The target is an anti-sigma factor antagonist from Planctomycetota.

Target sequence: MSSGGLRRIDIDEFGDITIAKFIDNKILDETNIQIIGNQLFALVEQDGRKKIILDFSSVEYLSSAALGKLITMEKKVKAAQGNLRLCSIRPEIYEVFAITKLNQVFTICDDSDEALQSF

Starting nanobody, numbered sequentially along its chain: QVQLQESGGGLVQAGGSLRLSCAASGRTSGIEAMGWYRQAPGKEREFVATILNVGYPIYADSVKGRFTISRDNAKNTVYLQMNSLKPEDTAVYYCAAFARLRDDYTGEFSFEFYWGQGTQVTVSS

Structure prediction before any mutation:
């Protein structure tokens, strides 16, 4: 993705670990969810990343469609024999994971430092 | 503001099958997930299965491979297909819905958890 104004995630690298930070504070509309999903999936499918941290520090709202993309991402990373970590999830957003039992699907860490140490 | 109506419970012999249904009505647009919990006599209510609005299912370990949760979007109805039933599956099964609501004044989100009345499932050995 070389076009500037369409990137929805900030990518940092720490050794062989990729840290993807969501730029948008609300991940709810269908177009943005599809774009975000494609950018996440490319990290594994195109760029060959196997150790990935998703940083939710800016995320204030997460729709069920976005949760579906995260589940797909977990499946793709696992199929590539990689590891996915979610971190910096605000308490009100974490409640969605806990109530839906998605906290049993994902490895969720308090912050990026904990996530980095979890590999 | 969400009403849940269960059906399909009953008596069945071990190894048999039942299919539970739960229809949601009212303010269903905020529902993010629907699912099933169960409560056996003298025990606490426990999670059985949930299905996200986008169709992804999540199961308790004790029912994986035997139970299948599914959703009919047109009818706002979720189903629990229970196969290979065991006496320990005997319980009252409750439909549940998790809904996200937005406060018009603050813009903050709140969450509501709605329960059905329950339907009895009895598995005889």
């Amino acid at each position: 993705m070389s076009s500037g104004g369409l990137r929805r995630i900030d990518i940092d690298e720490f050794g062989d670990i990729t840290i993807a930070k969501f730029i948008d504070n609300k991940i709810l509309d269908e177009t943005n969810i599809q774009i975000i999903g494609n950018q996440l999936f490319a990290l594994v499918e195109q760029d060959g990343r196997k150790k990935i941290i998703l940083d939710f520090s800016s995320v204030e709202y997460l729709s069920s469609a976005a949760l579906g993309k995260l589940i797909t991402m977990e499946k793709k990373v696992k199929a590539a024999q990689g590891n996915l970590r979610l971190c910096s999830i605000r308490p009100e957003i974490y409640e969605v994971f806990a109530i839906t039992k998605l906290n049993q699907v994902f490895t969720i860490c308090d912050d990026s430092d904990e996530a980095l140490q979890s590999f | 503001q969400v009403q849940l109506q269960e059906s399909g419970g009953g008596l069945v012999q071990a190894g048999g099958s039942l299919r539970l249904s739960c229809a949601a009505s009212g303010r269903t647009s905020g529902i993010e997930a629907m699912g099933w919990y169960r409560q056996a006599p003298g025990k606490e209510r426990e999670f059985v299965a949930t299905i996200l609005n986008v169709g992804y299912p999540i199961y308790a370990d004790s029912v994986k491979g035997r139970f299948t949760i599914s959703r009919d979007n047109a009818k706002n109805t979720v189903y629990l297909q229970m196969n290979s039933l065991k006496p320990e599956d005997t319980a009252v099964y409750y439909c549940a819905a998790f809904a996200r609501l937005r406060d018009d004044y603050t813009g903050e989100f709140s969450f509501e958890f709605y329960w059905g009345q329950g339907t009895q499932v009895t598995v005889s050995s």

All structures and binding effects described here are computed rather than measured.

## Candidate 1

Does the binder mutation pair Arg100→Phe/Phe109→Pro help, hurt or make no difference?

It is predicted to be neutral, so the starting nanobody remains the parent sequence, the best so far. Both original CDR3 residues lie against target Tyr61, and Arg100 also hydrogen-bonds to it. Neither replacement keeps a consistent hold on the target, which suggests that these contacts contribute little in the starting design.

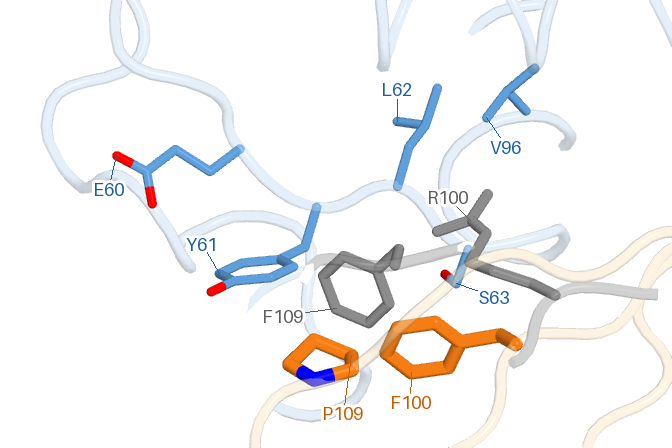
Arg100→Phe/Phe109→Pro near target Tyr61, Leu62 and Val96, with old side chains gray, new ones orange and target residues blue. In every panel, a dashed line is a polar contact in that particular model; a bond that most other predictions lack is treated as absent in the text.

## Candidate 2

How does Val54→Trp compare with the parent sequence?

It probably underperforms the parent and is dropped. In CDR2, Val54 rests against target Ser64 and Ala65, whereas the tryptophan candidate cannot be placed reliably on the target. These small helical residues likely let the loop approach too closely to accommodate an indole ring.

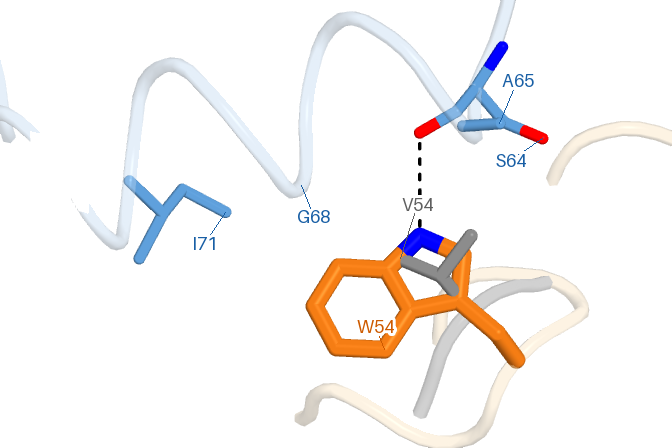
Val54→Trp beside target Ser64, Ala65, Gly68 and Ile71.

## Candidate 3

Should Asn53→His go into the affinity-maturation round?

It is optional: predicted binding is about the same, and the parent sequence stays. Asparagine and histidine at this CDR2 position both only graze target Ser64, so the exchange alters little at the interface.

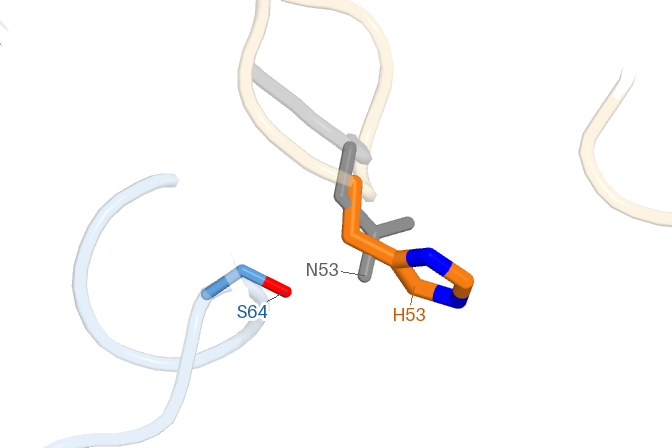
Asn53→His next to target Ser64.

## Candidate 4

Is Val54→His helpful, harmful or neutral?

It is predicted to hurt, so valine stays. The CDR2 contact with target Ser64 and Ala65 gives way to an uncertain binding arrangement. Histidine is smaller and more polar than tryptophan, yet both fare worse than valine, suggesting that a rigid ring fits poorly here.

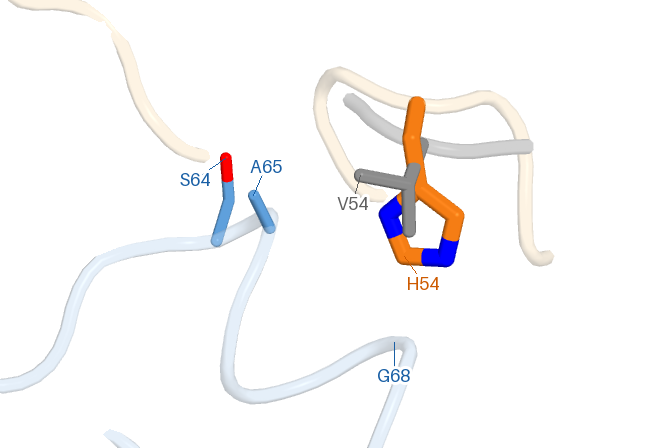
Val54→His with target Ser64, Ala65 and Gly68.

## Candidate 5

How does Phe111→Tyr fare against the parent sequence?

It probably outperforms the parent and replaces it. In CDR3, Phe111 contacts target Val96. Tyrosine keeps that contact, reaches target Ile93 and hydrogen-bonds to the backbone of target Leu62. Binder Arg100 also settles against target Leu28. The likely advantage is that the ring still covers a hydrophobic patch while the added hydroxyl finds a polar partner.

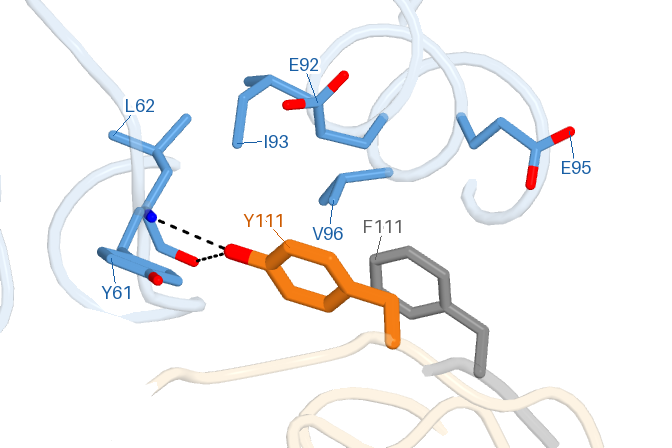
Phe111→Tyr among target Tyr61, Leu62, Ile93 and Val96.

## Candidate 6

Does Ile58→Gln belong in the affinity-maturation round?

Yes; it is predicted to boost binding and joins the parent sequence. Either residue at this CDR2 position touches target Leu102, so the local contact does not explain the gain. Elsewhere, binder Thr50 gains a hydrogen bond to the backbone of target Thr100, binder Leu52 meets target Leu67, and binder Tyr111 meets target Tyr61. Flexible, polar glutamine may let the wider interface seat better.

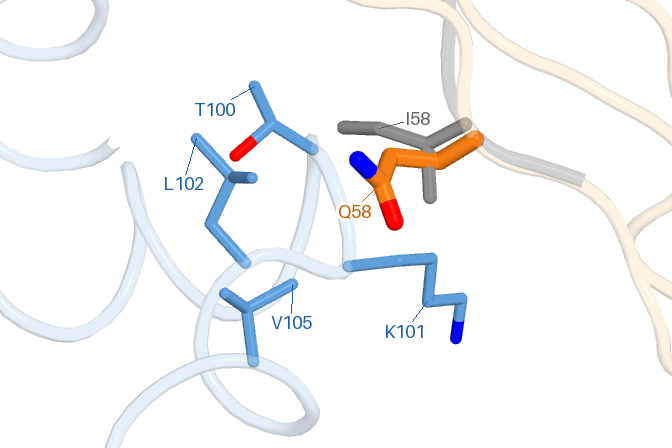
Ile58→Gln near target Thr100, Lys101, Leu102 and Val105.

## Candidate 7

Does Tyr56→Arg help, hurt or leave binding unchanged?

It is predicted to hurt badly and is set aside. Tyr56 in CDR2 lies over target Gly68 and Ile71 and hydrogen-bonds to target Thr72. With arginine, no dependable complex emerges. Glycine leaves an open patch on the helix that probably suits a flat ring much better than a flexible, charged chain.

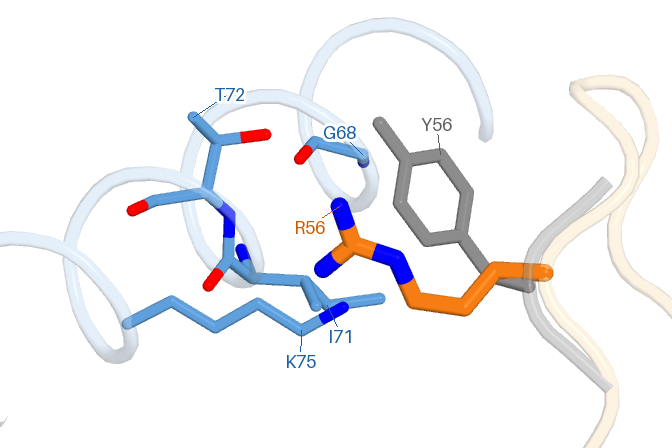
Tyr56→Arg overlaid on the parent's pose, with target Gly68, Ile71, Thr72 and Lys75.

## Candidate 8

How does Glu32→Pro measure up to the parent sequence?

It probably falls far short, and glutamate stays. Glu32 in CDR1 contacts target Ser63 and Ser64, hydrogen-bonding to both the backbone and side chain of Ser64. The proline candidate has no convincing placement. Its side chain cannot form those bonds, and its ring may also distort the loop.

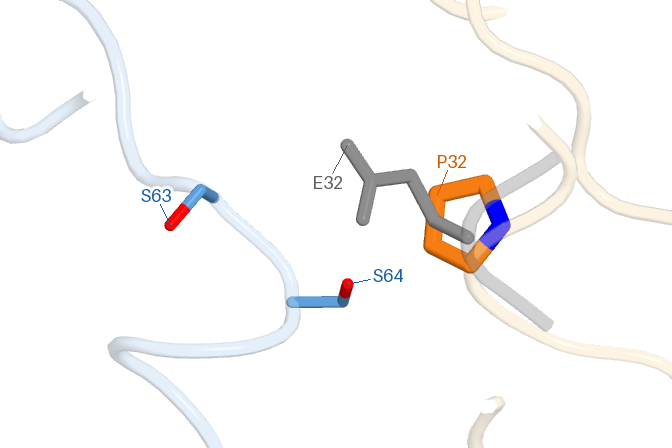
Glu32→Pro beside target Ser63 and Ser64.

## Candidate 9

Should Arg100→Leu/Phe109→Tyr go forward into affinity maturation?

Yes; the pair improves predicted binding, and both CDR3 mutations enter the parent sequence. Leucine contacts target Leu28, as arginine does. Tyrosine preserves phenylalanine's contacts with target Lys26, Leu28 and Tyr61, including a hydrogen bond from its own backbone to Tyr61. The visible gain is at binder Tyr111, which picks up contact with target Ile93 again. Leucine may be a better partner for nonpolar Leu28, but neither mutation can be credited alone.

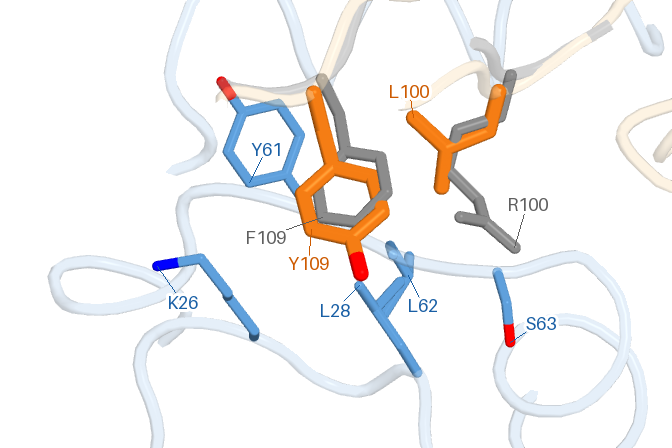
Arg100→Leu/Phe109→Tyr with target Lys26, Leu28 and Tyr61.

## Candidate 10

Would you rate Val54→Ile/Gln58→Asp as helpful, harmful or neutral?

The pair is predicted to be very harmful, and neither CDR2 mutation is kept. Isoleucine touches target Ser64 as well as Ala65, valine's partner in this parent. Aspartate gives up glutamine's contact with target Leu102 and only brushes target Thr100 and Lys101. Binder Tyr56 also loses its hydrogen bond to target Thr72. A short, charged side chain may suit the Leu102 surface poorly, or the larger isoleucine may shift the loop; this candidate cannot separate the two.

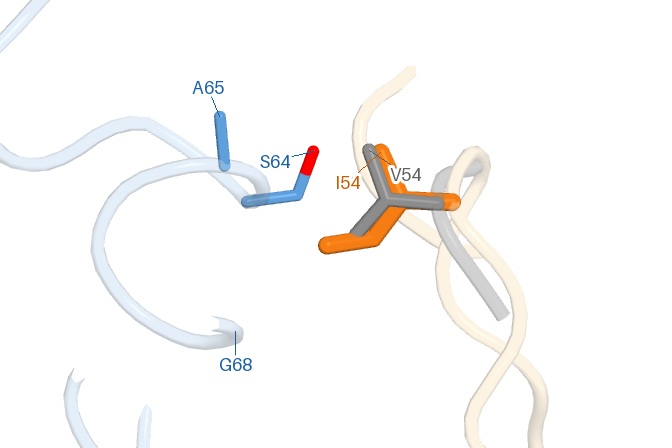
Val54→Ile near target Ser64, Ala65 and Gly68.

## Candidate 11

Where does Phe113→Val stand relative to the parent sequence?

It probably matches the parent, which is retained. Phe113 in CDR3 leans on target Ile99, which valine hardly reaches. Binder Leu52, Phe98 and Leu100 also lose contact with target Thr100, Val96 and Leu28, respectively. The contacts do not explain why these losses cost so little.

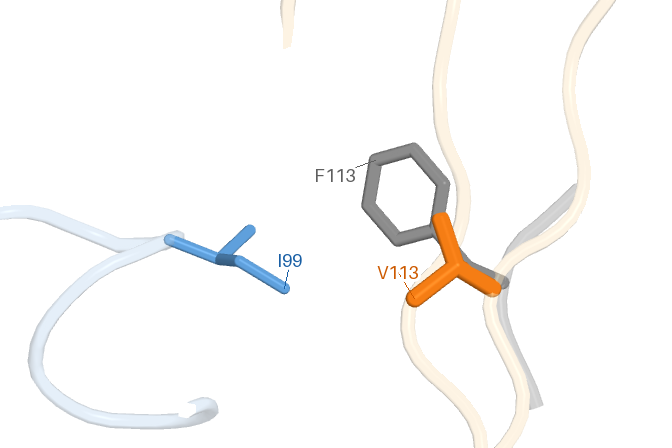
Phe113→Val beside target Ile99.

## Candidate 12

Is Leu52→Tyr worth including in affinity maturation?

No; it is expected to undermine binding severely. Leu52 in CDR2 nestles among target Ser64, Leu67, Thr100 and Leu102, while the tyrosine candidate yields no trustworthy binding arrangement. This partly hydrophobic hollow probably lacks room for a long aromatic side chain with a polar tip.

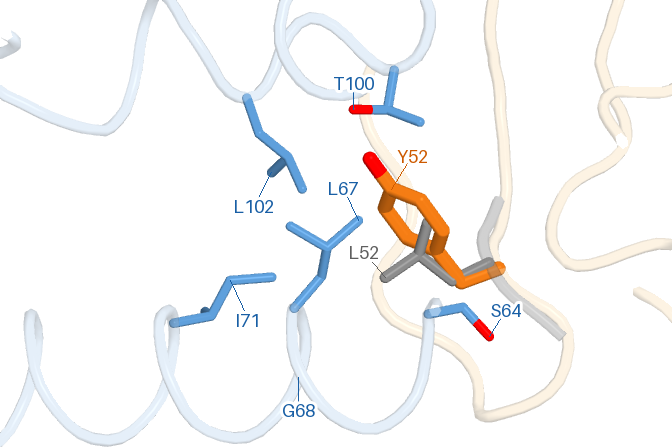
Leu52→Tyr overlaid on the parent's pose, with target Ser64, Leu67, Thr100 and Leu102.

## Candidate 13

Does Phe98→Leu help, hurt or have no effect?

It is predicted to help and joins the parent sequence. Phe98 in CDR3 presses against target Val96 and Ile99, whereas leucine only skims target Val96 and Thr100. Meanwhile, binder Val54 regains contact with target Ser64. Reduced local packing does not itself explain an improvement, though a smaller side chain may let neighboring loops sit more comfortably.

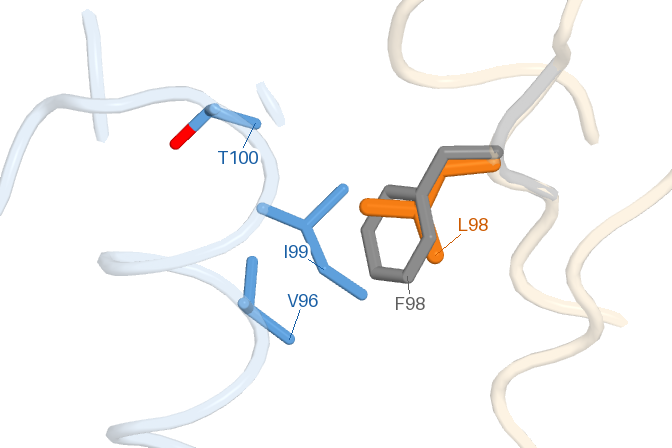
Phe98→Leu near target Val96, Ile99 and Thr100.

## Candidate 14

How does Glu32→Gln compare with the parent sequence?

It probably performs about equally, and glutamate is retained. Glutamine preserves the CDR1 contacts with target Ser63 and Ser64 and still hydrogen-bonds to the backbone and side chain of Ser64, although the bond from the binder's own backbone disappears. Together with the proline result, this suggests that side-chain hydrogen bonding matters more here than negative charge.

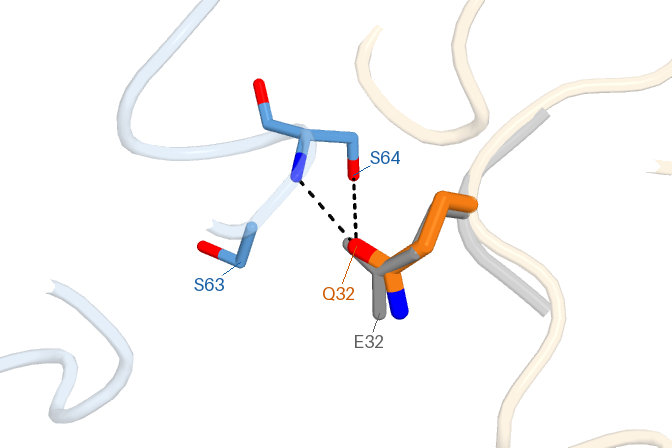
Glu32→Gln with target Ser63 and Ser64.

## Candidate 15

Should Leu52→Asp enter the affinity-maturation round?

No; predicted binding is far worse, so leucine stays. Its snug CDR2 fit against target Ser64, Leu67, Thr100 and Leu102 gives way to a complex that cannot be modelled with confidence. Burying a charge beside the target's leucines is probably costly. Considered alongside tyrosine, aspartate suggests that this site selects for both size and nonpolar character.

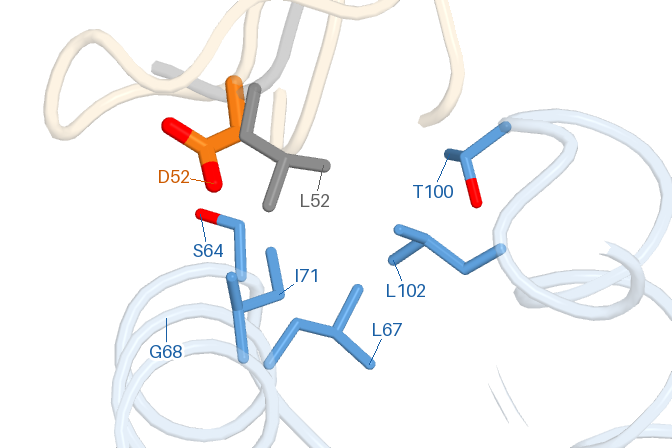
Leu52→Asp among target Ser64, Leu67, Thr100 and Leu102.

## The overall picture

The best design is candidate 13, which carries Ile58→Gln/Phe98→Leu/Arg100→Leu/Phe109→Tyr/Phe111→Tyr. It is predicted to bind far better than the starting nanobody, and its interface is modelled with confidence.

Its sequence: QVQLQESGGGLVQAGGSLRLSCAASGRTSGIEAMGWYRQAPGKEREFVATILNVGYPQYADSVKGRFTISRDNAKNTVYLQMNSLKPEDTAVYYCAALALLRDDYTGEYSYEFYWGQGTQVTVSS

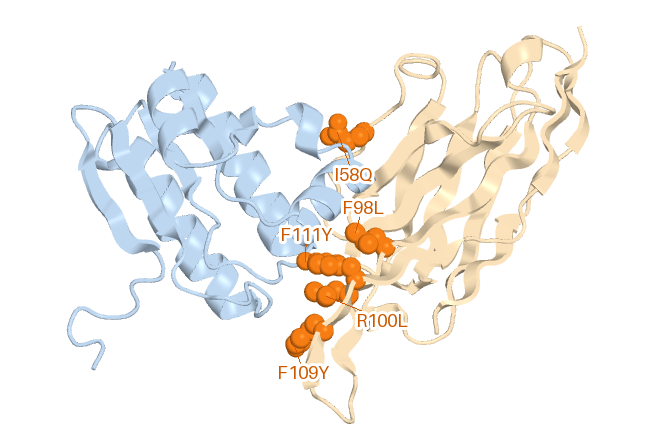
The whole final complex, with the target pale blue, the binder pale orange and side chains that differ from the start as orange spheres.

## What this target wants

In the binder's CDR1 and CDR2, the predictions favor a hydrogen-bonding glutamate or glutamine at position 32 for target Ser64, a medium-sized nonpolar leucine at 52 between target Leu67 and Leu102, and a compact valine at 54 against target Ala65. They also favor tyrosine at 56 along the target helix from Gly68 to Thr72, and glutamine at 58 beside target Leu102.

In CDR3, they favor tyrosine at 111, which combines packing against target Ile93 and Val96 with a hydrogen bond to the backbone of target Leu62. Leucine is preferred to phenylalanine at 98, and binder Leu100 and Tyr109 are favored as a pair near target Leu28. Binder positions 53 and 113 tolerate the mutations tried.

The predictions argue against proline at binder position 32, tyrosine or aspartate at 52, aromatic rings at 54, arginine at 56, and isoleucine at 54 combined with aspartate at 58.